# Shaping a nanobody against molybdenum cofactor biosynthesis protein D

The target is molybdenum cofactor biosynthesis protein D from Methanomicrobiales. Its site consists mainly of an exposed strand and a neighbouring helical stretch, where hydrophobic side chains lie among acidic ones.

Target sequence: MQIRVRAFARLREAIGGDLTLEVPRGATMAGLLAAVGEVSGEAHKALFGKNGELQGYVILMHNGRRVRRAEVETLALADGDEVALFPPVAGG

Starting binder, a nanobody of 115 residues: QLQLVESGGGLVQAGGSMRLSCAASRNIIYYNVGWHRQAPGKQRELVAKIVGGILIYADSVKGRFTISRDNTKNTVYLQMNSLKVEDTAVYYCAAFDTSEEEEYWGQGTQVTVSS

Here is the predicted structure of the unmutated complex.
């Protein structure tokens, strides 16, 4: 099952650009984000805090729709899905 | 100390194929292992990585490159198909132990793709 991950601004530099991941069937958003965080130490620090929780400033999109933090552990992914990671947008 | 030695690089025509190997000095089953590359004058970039049962590819190589490993031989492979001139770079094998935050790198092997 293939998922495309796009990262923007400082998150893009930490993660190293756009990625394609081959994940097991039944993978969740949480599993995907954990794998992206293992790309490098910089990627991990950008995505996760010391508790292992997703950084509060990360904006997460799934196929163009914003994902709430409560959904991350249960949101199932499908083949061909696109996930986008943004830092917060400054007000102007 | 983990030592990584790349091999398999060389000169190849565009459209061709090449397989890189990375021999590890000891068991690598618990490492996140992968390949990075650096073209002249550019920053080193991720090519492919294995994280548990998940394969990660840079979009620029997706569908053309395949990463694999053989834990019985302590070896990581990168199969490169449909090579393009822009794939020309030094390719580095890397292993990362997330529990100890230790990174190990090979010396690199040159891949040159000519038109």
């Amino acid at each position: 099952m293939q998922i495309r991950v796009r990262a923007f601004a400082r998150l893009r530099e930490a993660i190293g650009g756009d990625l394609t991941l081959e994940v097991p069937r039944g993978a969740t958003m949480a599993g995907l984000l954990a794998a992206v965080g293992e790309v490098s130490g910089e990627a991990h620090k950008a995505l996760f805090g010391k508790n292992g929780e997703l950084q509060g400033y990360v904006i997460l999109m799934h196929n163009g729709r914003r994902v709430r933090r409560a959904e991350v552990e249960t949101l199932a992914l499908a083949d061909g899905d696109e996930v986008a990671l943004f830092p917060p947008v400054a007000g102007g | 100390q983990l030592q990584l030695v790349e091999s398999g690089g060389g000169l190849v025509q565009a459209g061709g194929s090449m397989r890189l190997s990375c021999a590890a000095s000891r068991n690598i089953i618990y490492y996140n292992v992968g390949w990075h590359r650096q073209a002249p004058g550019k920053q080193r970039e991720l090519v492919a990585k294995i994280v548990g049962g998940i394969l990660i590819y840079a979009d620029s190589v997706k569908g053309r490159f395949t990463i694999s490993r053989d834990n019985t031989k302590n070896t990581v492979y990168l199969q490169m198909n449909s090579l393009k001139v822009e794939d020309t770079a030094v390719y580095y094998c890397a292993a990362f132990d997330t529990s100890e935050e230790e990174e190990y790198w090979g010396q690199g092997t040159q891949v040159t793709v000519s038109s």

Every structure and every change in binding described here is computed, not measured. Residues are numbered sequentially along each chain, without an antibody numbering scheme, and all mutations belong to the binder.

In the starting model, binder Leu55, Tyr57 and Asp59 form backbone hydrogen bonds with Glu22, Thr20 and Asp18 of the target strand. Binder Val51, Ile54 and Ile56, in CDR2, cover a largely hydrophobic patch between strand and helix.

## Round 1: Asn32Gln/Tyr57Asn

Relative to the starting design, is the Asn32Gln/Tyr57Asn variant a tighter or a looser binder?

Prediction: Much looser, so the starting design stays.

Originally, Asn32 in CDR1 hydrogen-bonds to target Glu38, while binder Tyr57 pairs with the backbone of target Thr20 and rests against Glu22. The variant cannot be placed reliably on the target, so its contacts offer no explanation.

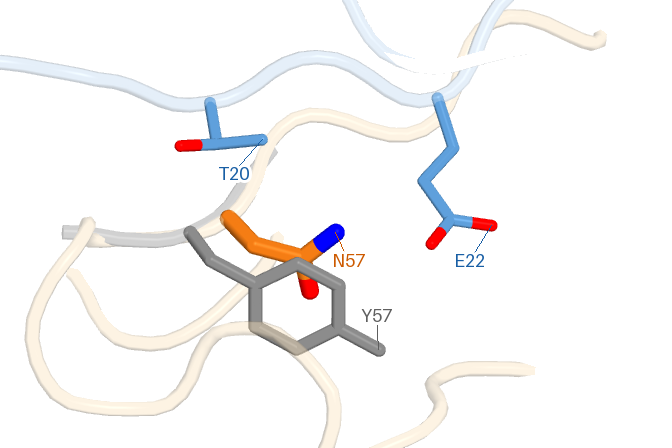
Tyr57Asn near target Thr20 and Glu22, with the old side chain gray, the new one orange and target residues blue. Only one of the repeated predictions is pictured each time, with dashes for its possible hydrogen bonds; only those that persist from model to model count as bonds in the text.

## Round 2: Thr98Lys/Glu103Asp

Does Thr98Lys/Glu103Asp weaken binding?

Prediction: No, it strengthens it greatly, and this becomes the best design so far.

Both positions lie in CDR3. Thr98 only grazes target Glu38, whereas the longer, positive lysine lies against it and forms a salt bridge. Binder Glu103 has no lasting contact, but the shorter aspartate meets target Ser40 and hydrogen-bonds to the backbone of Gly41. Binder Phe96 also gains contact with target Glu38. CDR3 seems to settle against the helical stretch, though neither mutation can be credited alone.

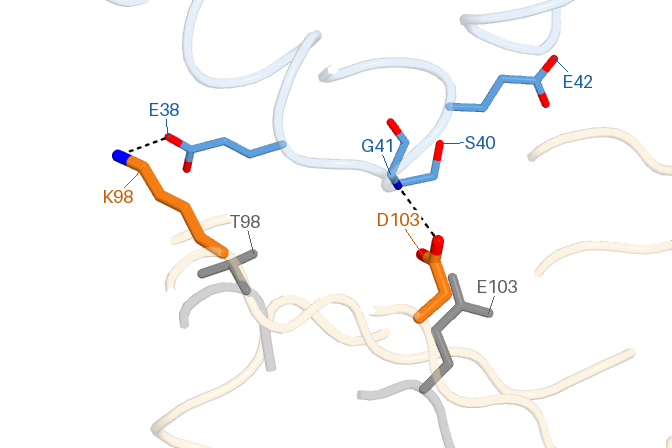
Thr98Lys/Glu103Asp with target Glu38, Ser40, Gly41 and Glu42.

## Round 3: Lys49Phe/Val51Phe

What is the verdict on Lys49Phe/Val51Phe?

Prediction: Detrimental, and the pair is dropped.

In CDR2, Phe49 still touches target Val39 but cannot make the lysine's hydrogen bond to its backbone. Binder Phe51 reaches the same target residues as valine, Ala35 and Glu38. The rings may be adding bulk at the cost of a useful polar contact.

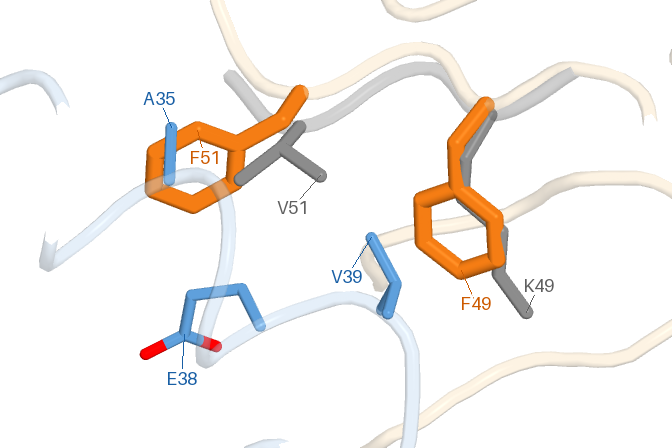
Lys49Phe/Val51Phe with target Ala35, Glu38 and Val39.

## Round 4: Phe96Tyr/Ser99Ala

Is Phe96Tyr/Ser99Ala deleterious to binding?

Prediction: No, it is about neutral, and the round 2 design stays.

Either ring at CDR3 position 96 lies against target Glu38, Ser40 and Gly41, with tyrosine here exchanging His44 for Val39. Binder position 99 has no stable contact before or after. Keeping an aromatic ring probably preserves most of the fit.

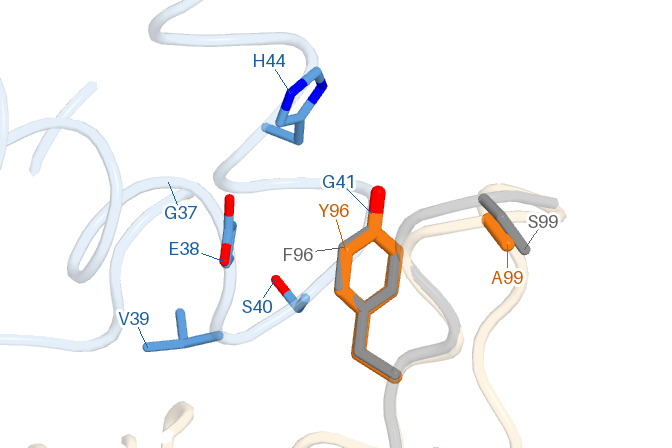
Phe96Tyr/Ser99Ala with target Gly37 through Gly41 and His44.

## Round 5: Asn32Asp/Phe96Tyr

Suppose someone swaps in Asn32Asp/Phe96Tyr. Would that be an upgrade for binding?

Prediction: No, a large downgrade, and it is discarded.

Binder Asn32 hydrogen-bonds to the backbone of target Glu38. Aspartate instead puts a negative charge beside that acidic residue, and the binder's ring at 96 loses its hold on the target. Since Phe96Tyr is tolerated in round 4, charge repulsion is the likelier cause.

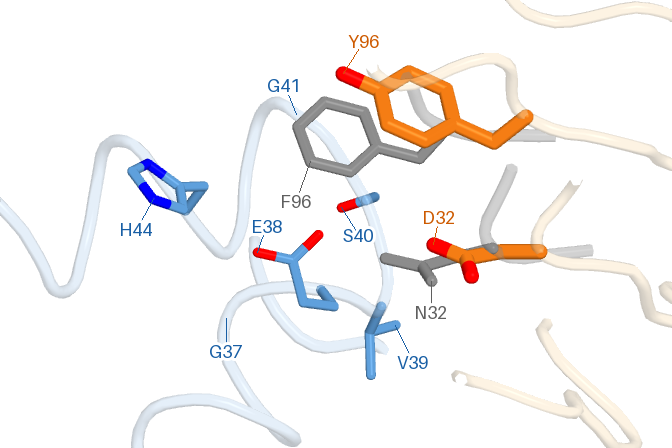
Asn32Asp/Phe96Tyr with target Gly37 through Gly41 and His44.

## Round 6: Asn32Asp/Gly53Leu/Phe96Leu

Compared with the best design so far, does Asn32Asp/Gly53Leu/Phe96Leu bind more tightly or more loosely?

Prediction: Far more loosely, so none of the three is kept.

Binder Asp32 again sits near target Glu38, and Leu96 holds none of the ring's contacts. In CDR2, Gly53 only brushes target Glu22, while leucine reaches Pro24. That gain apparently cannot offset the losses, which include the packing of binder Leu46 and Lys49 against target Val39.

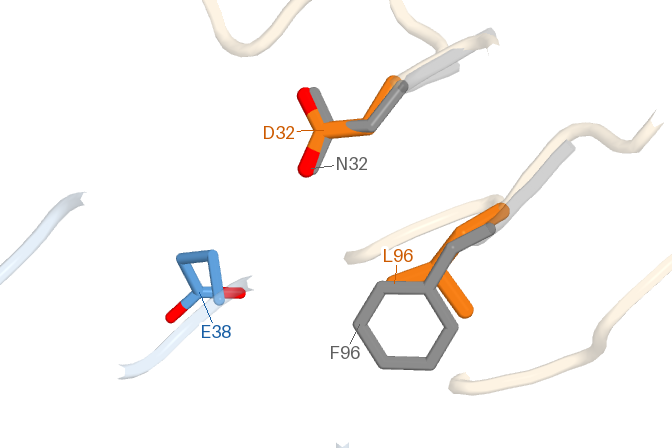
Asn32Asp/Phe96Leu near target Glu38, with the old binder laid onto the new pose.

## Round 7: Asn32Ala/Phe96Tyr/Glu100Thr

Does Asn32Ala/Phe96Tyr/Glu100Thr weaken binding?

Prediction: No, it strengthens it. All three mutations join Thr98Lys/Glu103Asp in the best design so far.

Binder Ala32 replaces a hydrogen bond with simple packing against target Glu38. Binder Tyr96 keeps the phenylalanine's contacts with target Glu38, Ser40, Gly41 and His44. CDR3 position 100 has no persistent contact either way, although removing a negative charge may suit this acidic site. The salt bridge from binder Lys98 to target Glu38 disappears, so the contacts alone do not explain the gain.

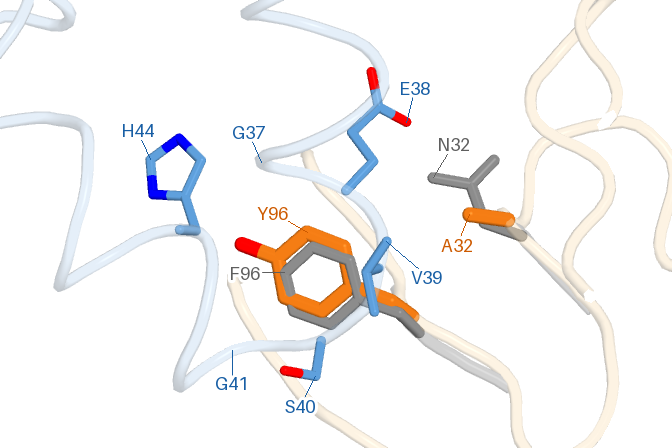
Asn32Ala/Phe96Tyr with target Gly37 through Gly41 and His44.

## Round 8: Leu55Tyr/Asp103Tyr

What is the verdict on Leu55Tyr/Asp103Tyr?

Prediction: Strongly detrimental, so the round 7 design stays.

Binder Leu55 pairs with the backbone of target Glu22 and lies against that residue, while binder Asp103 holds target Ser40 and Gly41. Large rings could disturb either place, but the variant yields no trustworthy pose to show which.

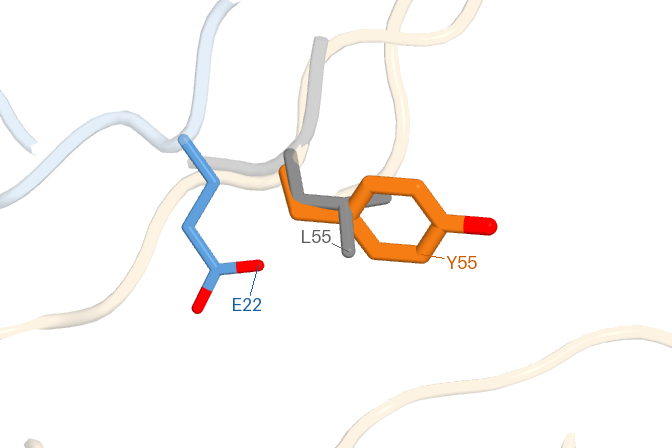
Leu55Tyr beside target Glu22.

## Round 9: Leu55Phe/Tyr57Phe/Tyr96Lys

Is Leu55Phe/Tyr57Phe/Tyr96Lys deleterious to binding?

Prediction: Yes, highly deleterious, and it is set aside.

Both phenylalanines preserve the backbone bonds to the target strand. Binder Lys96 keeps the tyrosine's partners and adds a salt bridge to target Glu38. However, binder Lys98 loses its contact with Glu38, and binder Glu101 brings a like charge near that target residue. CDR3 may fit less well without its ring, although Leu55Phe could also contribute. A new salt bridge does not guarantee a gain.

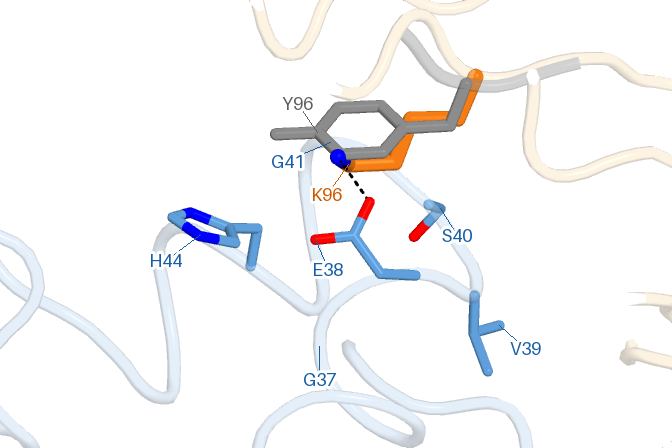
Tyr96Lys with target Gly37 through Gly41 and His44.

## Round 10: Ser99Gly/Glu101Gly

Would swapping in Ser99Gly/Glu101Gly be an upgrade for binding?

Prediction: No, more of a wash, and neither mutation is carried forward.

Binder position 99 still has no steady partner, and position 101 goes from skimming target His44 to skimming Gly41. These CDR3 side chains appear to contribute little to the interface.

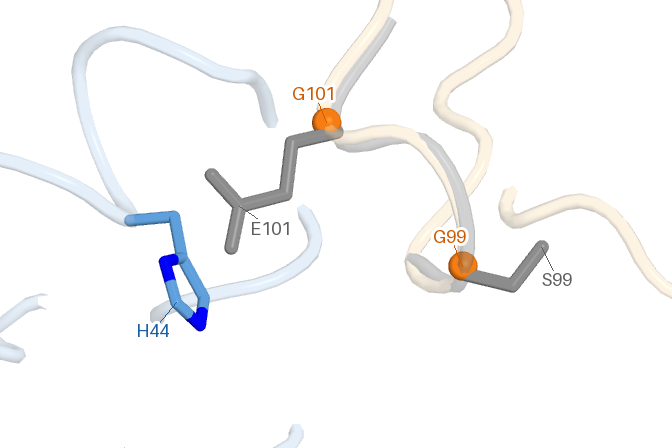
Ser99Gly/Glu101Gly with target His44.

## Round 11: Tyr57Phe/Glu101Gly

Against the best design so far, is Tyr57Phe/Glu101Gly a tighter or a looser binder?

Prediction: Neither; expected affinity is about the same, and the round 7 design stays.

Binder position 57 bonds to target Thr20 through its backbone, which may be why the tyrosine hydroxyl is dispensable. Binder position 101 remains marginal. The salt bridge between binder Lys98 and target Glu38 returns without a clear benefit.

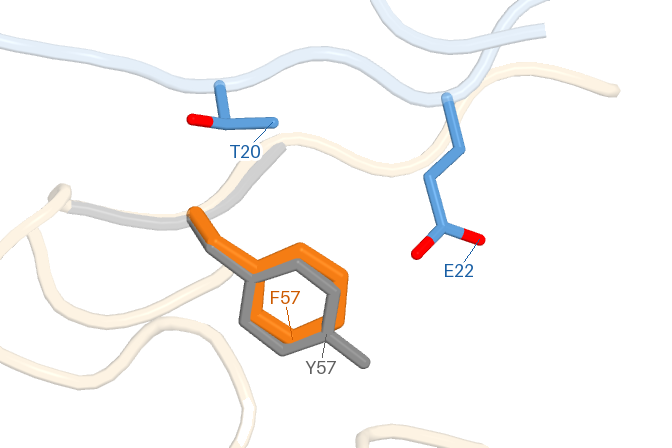
Tyr57Phe with target Thr20 and Glu22.

## Round 12: Ala32Asp/Asp103Glu

Does Ala32Asp/Asp103Glu weaken binding?

Prediction: Yes, severely, and the pair is rejected.

At binder position 32, packing against target Glu38 gives way to a meeting of like charges. Binder Glu103, one methylene longer than aspartate, loses target Ser40 and Gly41, matching its lack of contact in the starting design. Repulsion and a poor fit in length probably both contribute.

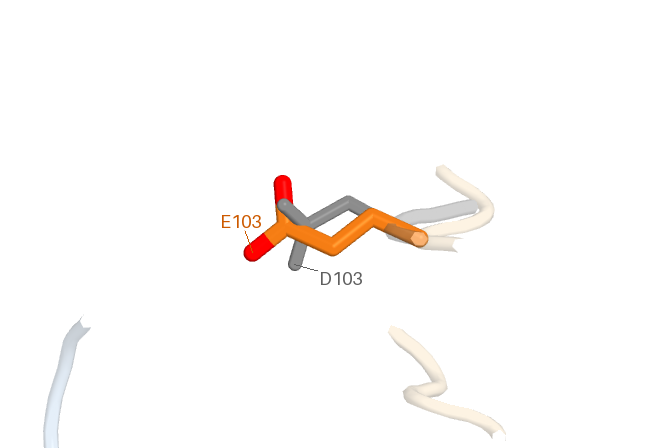
Asp103Glu, with the old binder laid onto the new pose and no target residue close enough to draw.

## Round 13: Tyr96His/Asp103Gln

What is the verdict on Tyr96His/Asp103Gln?

Prediction: Very detrimental, so nothing changes.

Binder Tyr96 and Asp103 both contact target Ser40 and Gly41. A smaller, more polar ring and a longer, uncharged side chain may undo that shared fit. This remains conjecture, because the modelled placement is too uncertain to interpret.

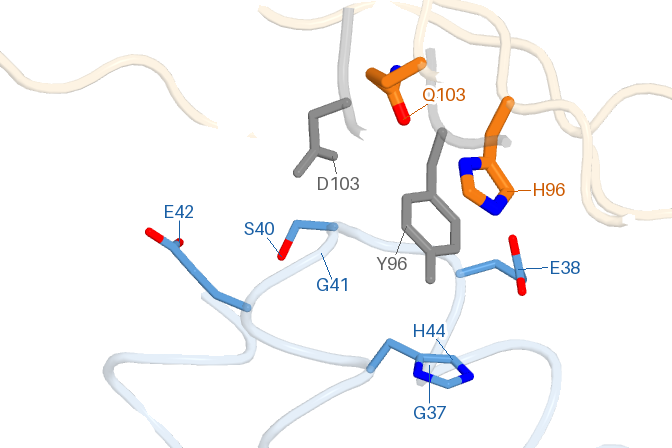
Tyr96His/Asp103Gln with target residues including Glu38, Ser40, Gly41 and His44.

## Round 14: Val51Leu/Ile54Lys/Leu55Tyr

Is Val51Leu/Ile54Lys/Leu55Tyr deleterious to binding?

Prediction: Yes, by a wide margin, and it is dropped.

Binder Ile54 covers target Leu21, Val23 and Ala35, whereas lysine retains only Ala35. Binder Leu51 keeps target Glu38 but loses Ala35, and binder Tyr55 keeps only the backbone bond to target Glu22. New framework contacts with target Glu13 and Gly16 suggest a shifted pose. A charged residue probably suits this hydrophobic patch poorly, though its effect is not isolated.

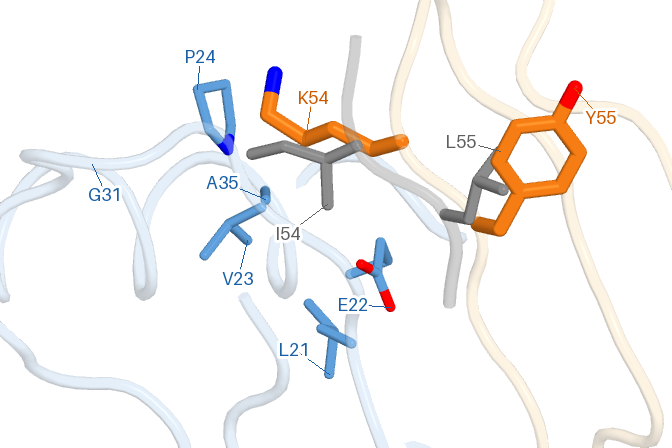
Ile54Lys/Leu55Tyr with target Leu21 through Pro24, Gly31 and Ala35.

## Round 15: Tyr57Phe/Ser99Ala/Glu101Gly

Suppose someone introduces Tyr57Phe/Ser99Ala/Glu101Gly. Would binding be upgraded?

Prediction: No, it comes out about even, and the round 7 design stays.

Binder Phe57 maintains the backbone bond to target Thr20, while binder positions 99 and 101 make little or no contact before or after. As in round 11, binder Lys98 regains its salt bridge to target Glu38 to no evident effect.

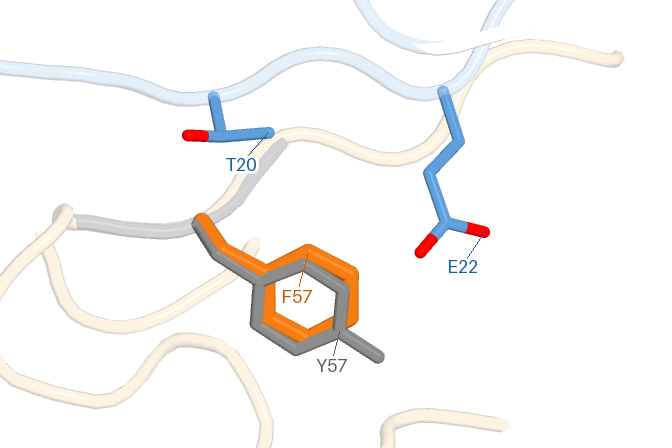
Tyr57Phe beside target Thr20 and Glu22.

## Round 16: Val51Phe/Tyr57His/Tyr96His

Relative to the best design so far, is Val51Phe/Tyr57His/Tyr96His tighter or looser?

Prediction: Much looser, and it is not kept.

Binder Phe51 and His57 retain their predecessors' contacts, yet binder Ile54 loses target Leu21 and binder Ile56 loses target Ala35. Binder His96 hydrogen-bonds to the backbone of target Gly41 but no longer reaches His44. Extra bulk at 51 may disturb its neighbours while the smaller ring at 96 covers less surface.

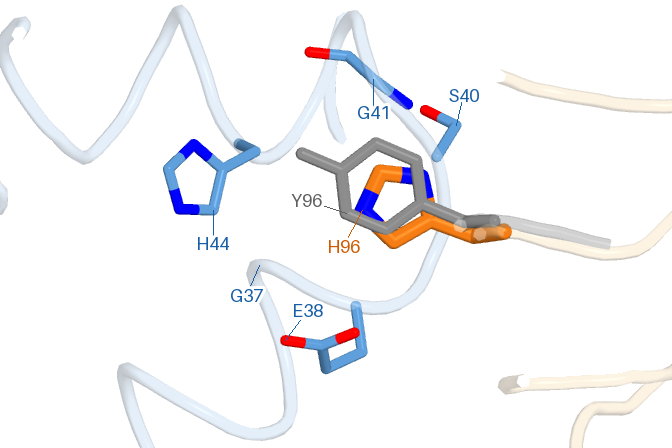
Tyr96His with target Gly37, Glu38, Ser40, Gly41 and His44.

## Round 17: Leu55Tyr/Glu101Ser/Asp103Lys

Does Leu55Tyr/Glu101Ser/Asp103Lys weaken binding?

Prediction: Yes, greatly, and it is discarded.

No dependable pose emerges, so the new contacts are unknown. Binder Glu101 hardly meets the target and tolerates glycine. Suspicion therefore falls on replacing binder Leu55 beside target Glu22, or on putting a long, positive side chain where binder Asp103 meets target Ser40 and Gly41.

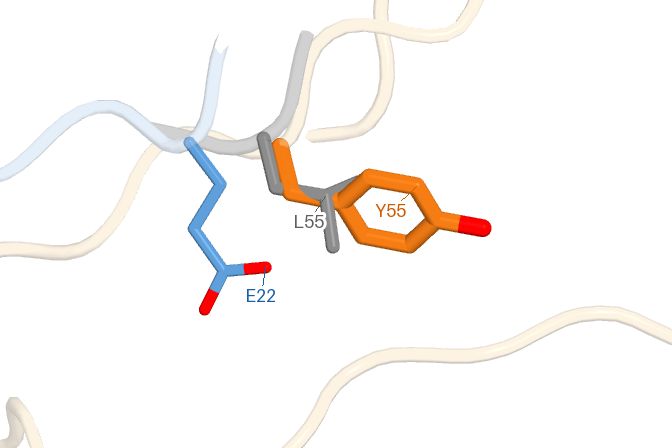
Leu55Tyr with target Glu22.

## What this target wants from a binder

The best design overall comes from round 7. It carries Asn32Ala/Phe96Tyr/Thr98Lys/Glu100Thr/Glu103Asp and is predicted to bind far better than the start, with a confidently modelled interface.

Final sequence: QLQLVESGGGLVQAGGSMRLSCAASRNIIYYAVGWHRQAPGKQRELVAKIVGGILIYADSVKGRFTISRDNTKNTVYLQMNSLKVEDTAVYYCAAYDKSTEEDYWGQGTQVTVSS

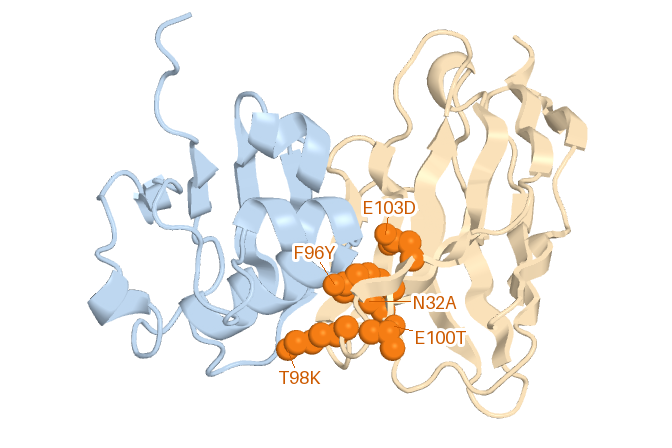
The whole final complex, with the target pale blue, the binder pale orange and side chains that differ from the start as orange spheres.

Along the target strand, the predictions favor backbone pairing through binder positions 55, 57 and 59, with tyrosine or phenylalanine at 57. They favor aliphatic binder residues, Leu46, Val51, Ile54 and Ile56, over target Leu19, Leu21, Val23, Ala35 and Val39, with binder Lys49 bonding to the backbone of target Val39.

Around target Glu38 through His44, they favor a binder with a small uncharged residue at 32, phenylalanine or tyrosine at 96, and lysine at 98 together with aspartate at 103. Binder positions 99 and 101 tolerate small replacements.

The clearest thing to avoid is aspartate at binder position 32, beside target Glu38. Predicted binding also falls in every variant with an aromatic ring at 49, 51 or 55, lysine at 54, leucine, lysine or histidine at 96, or a replacement for Asp103. Those mutations always arrive with others, so their individual costs remain uncertain.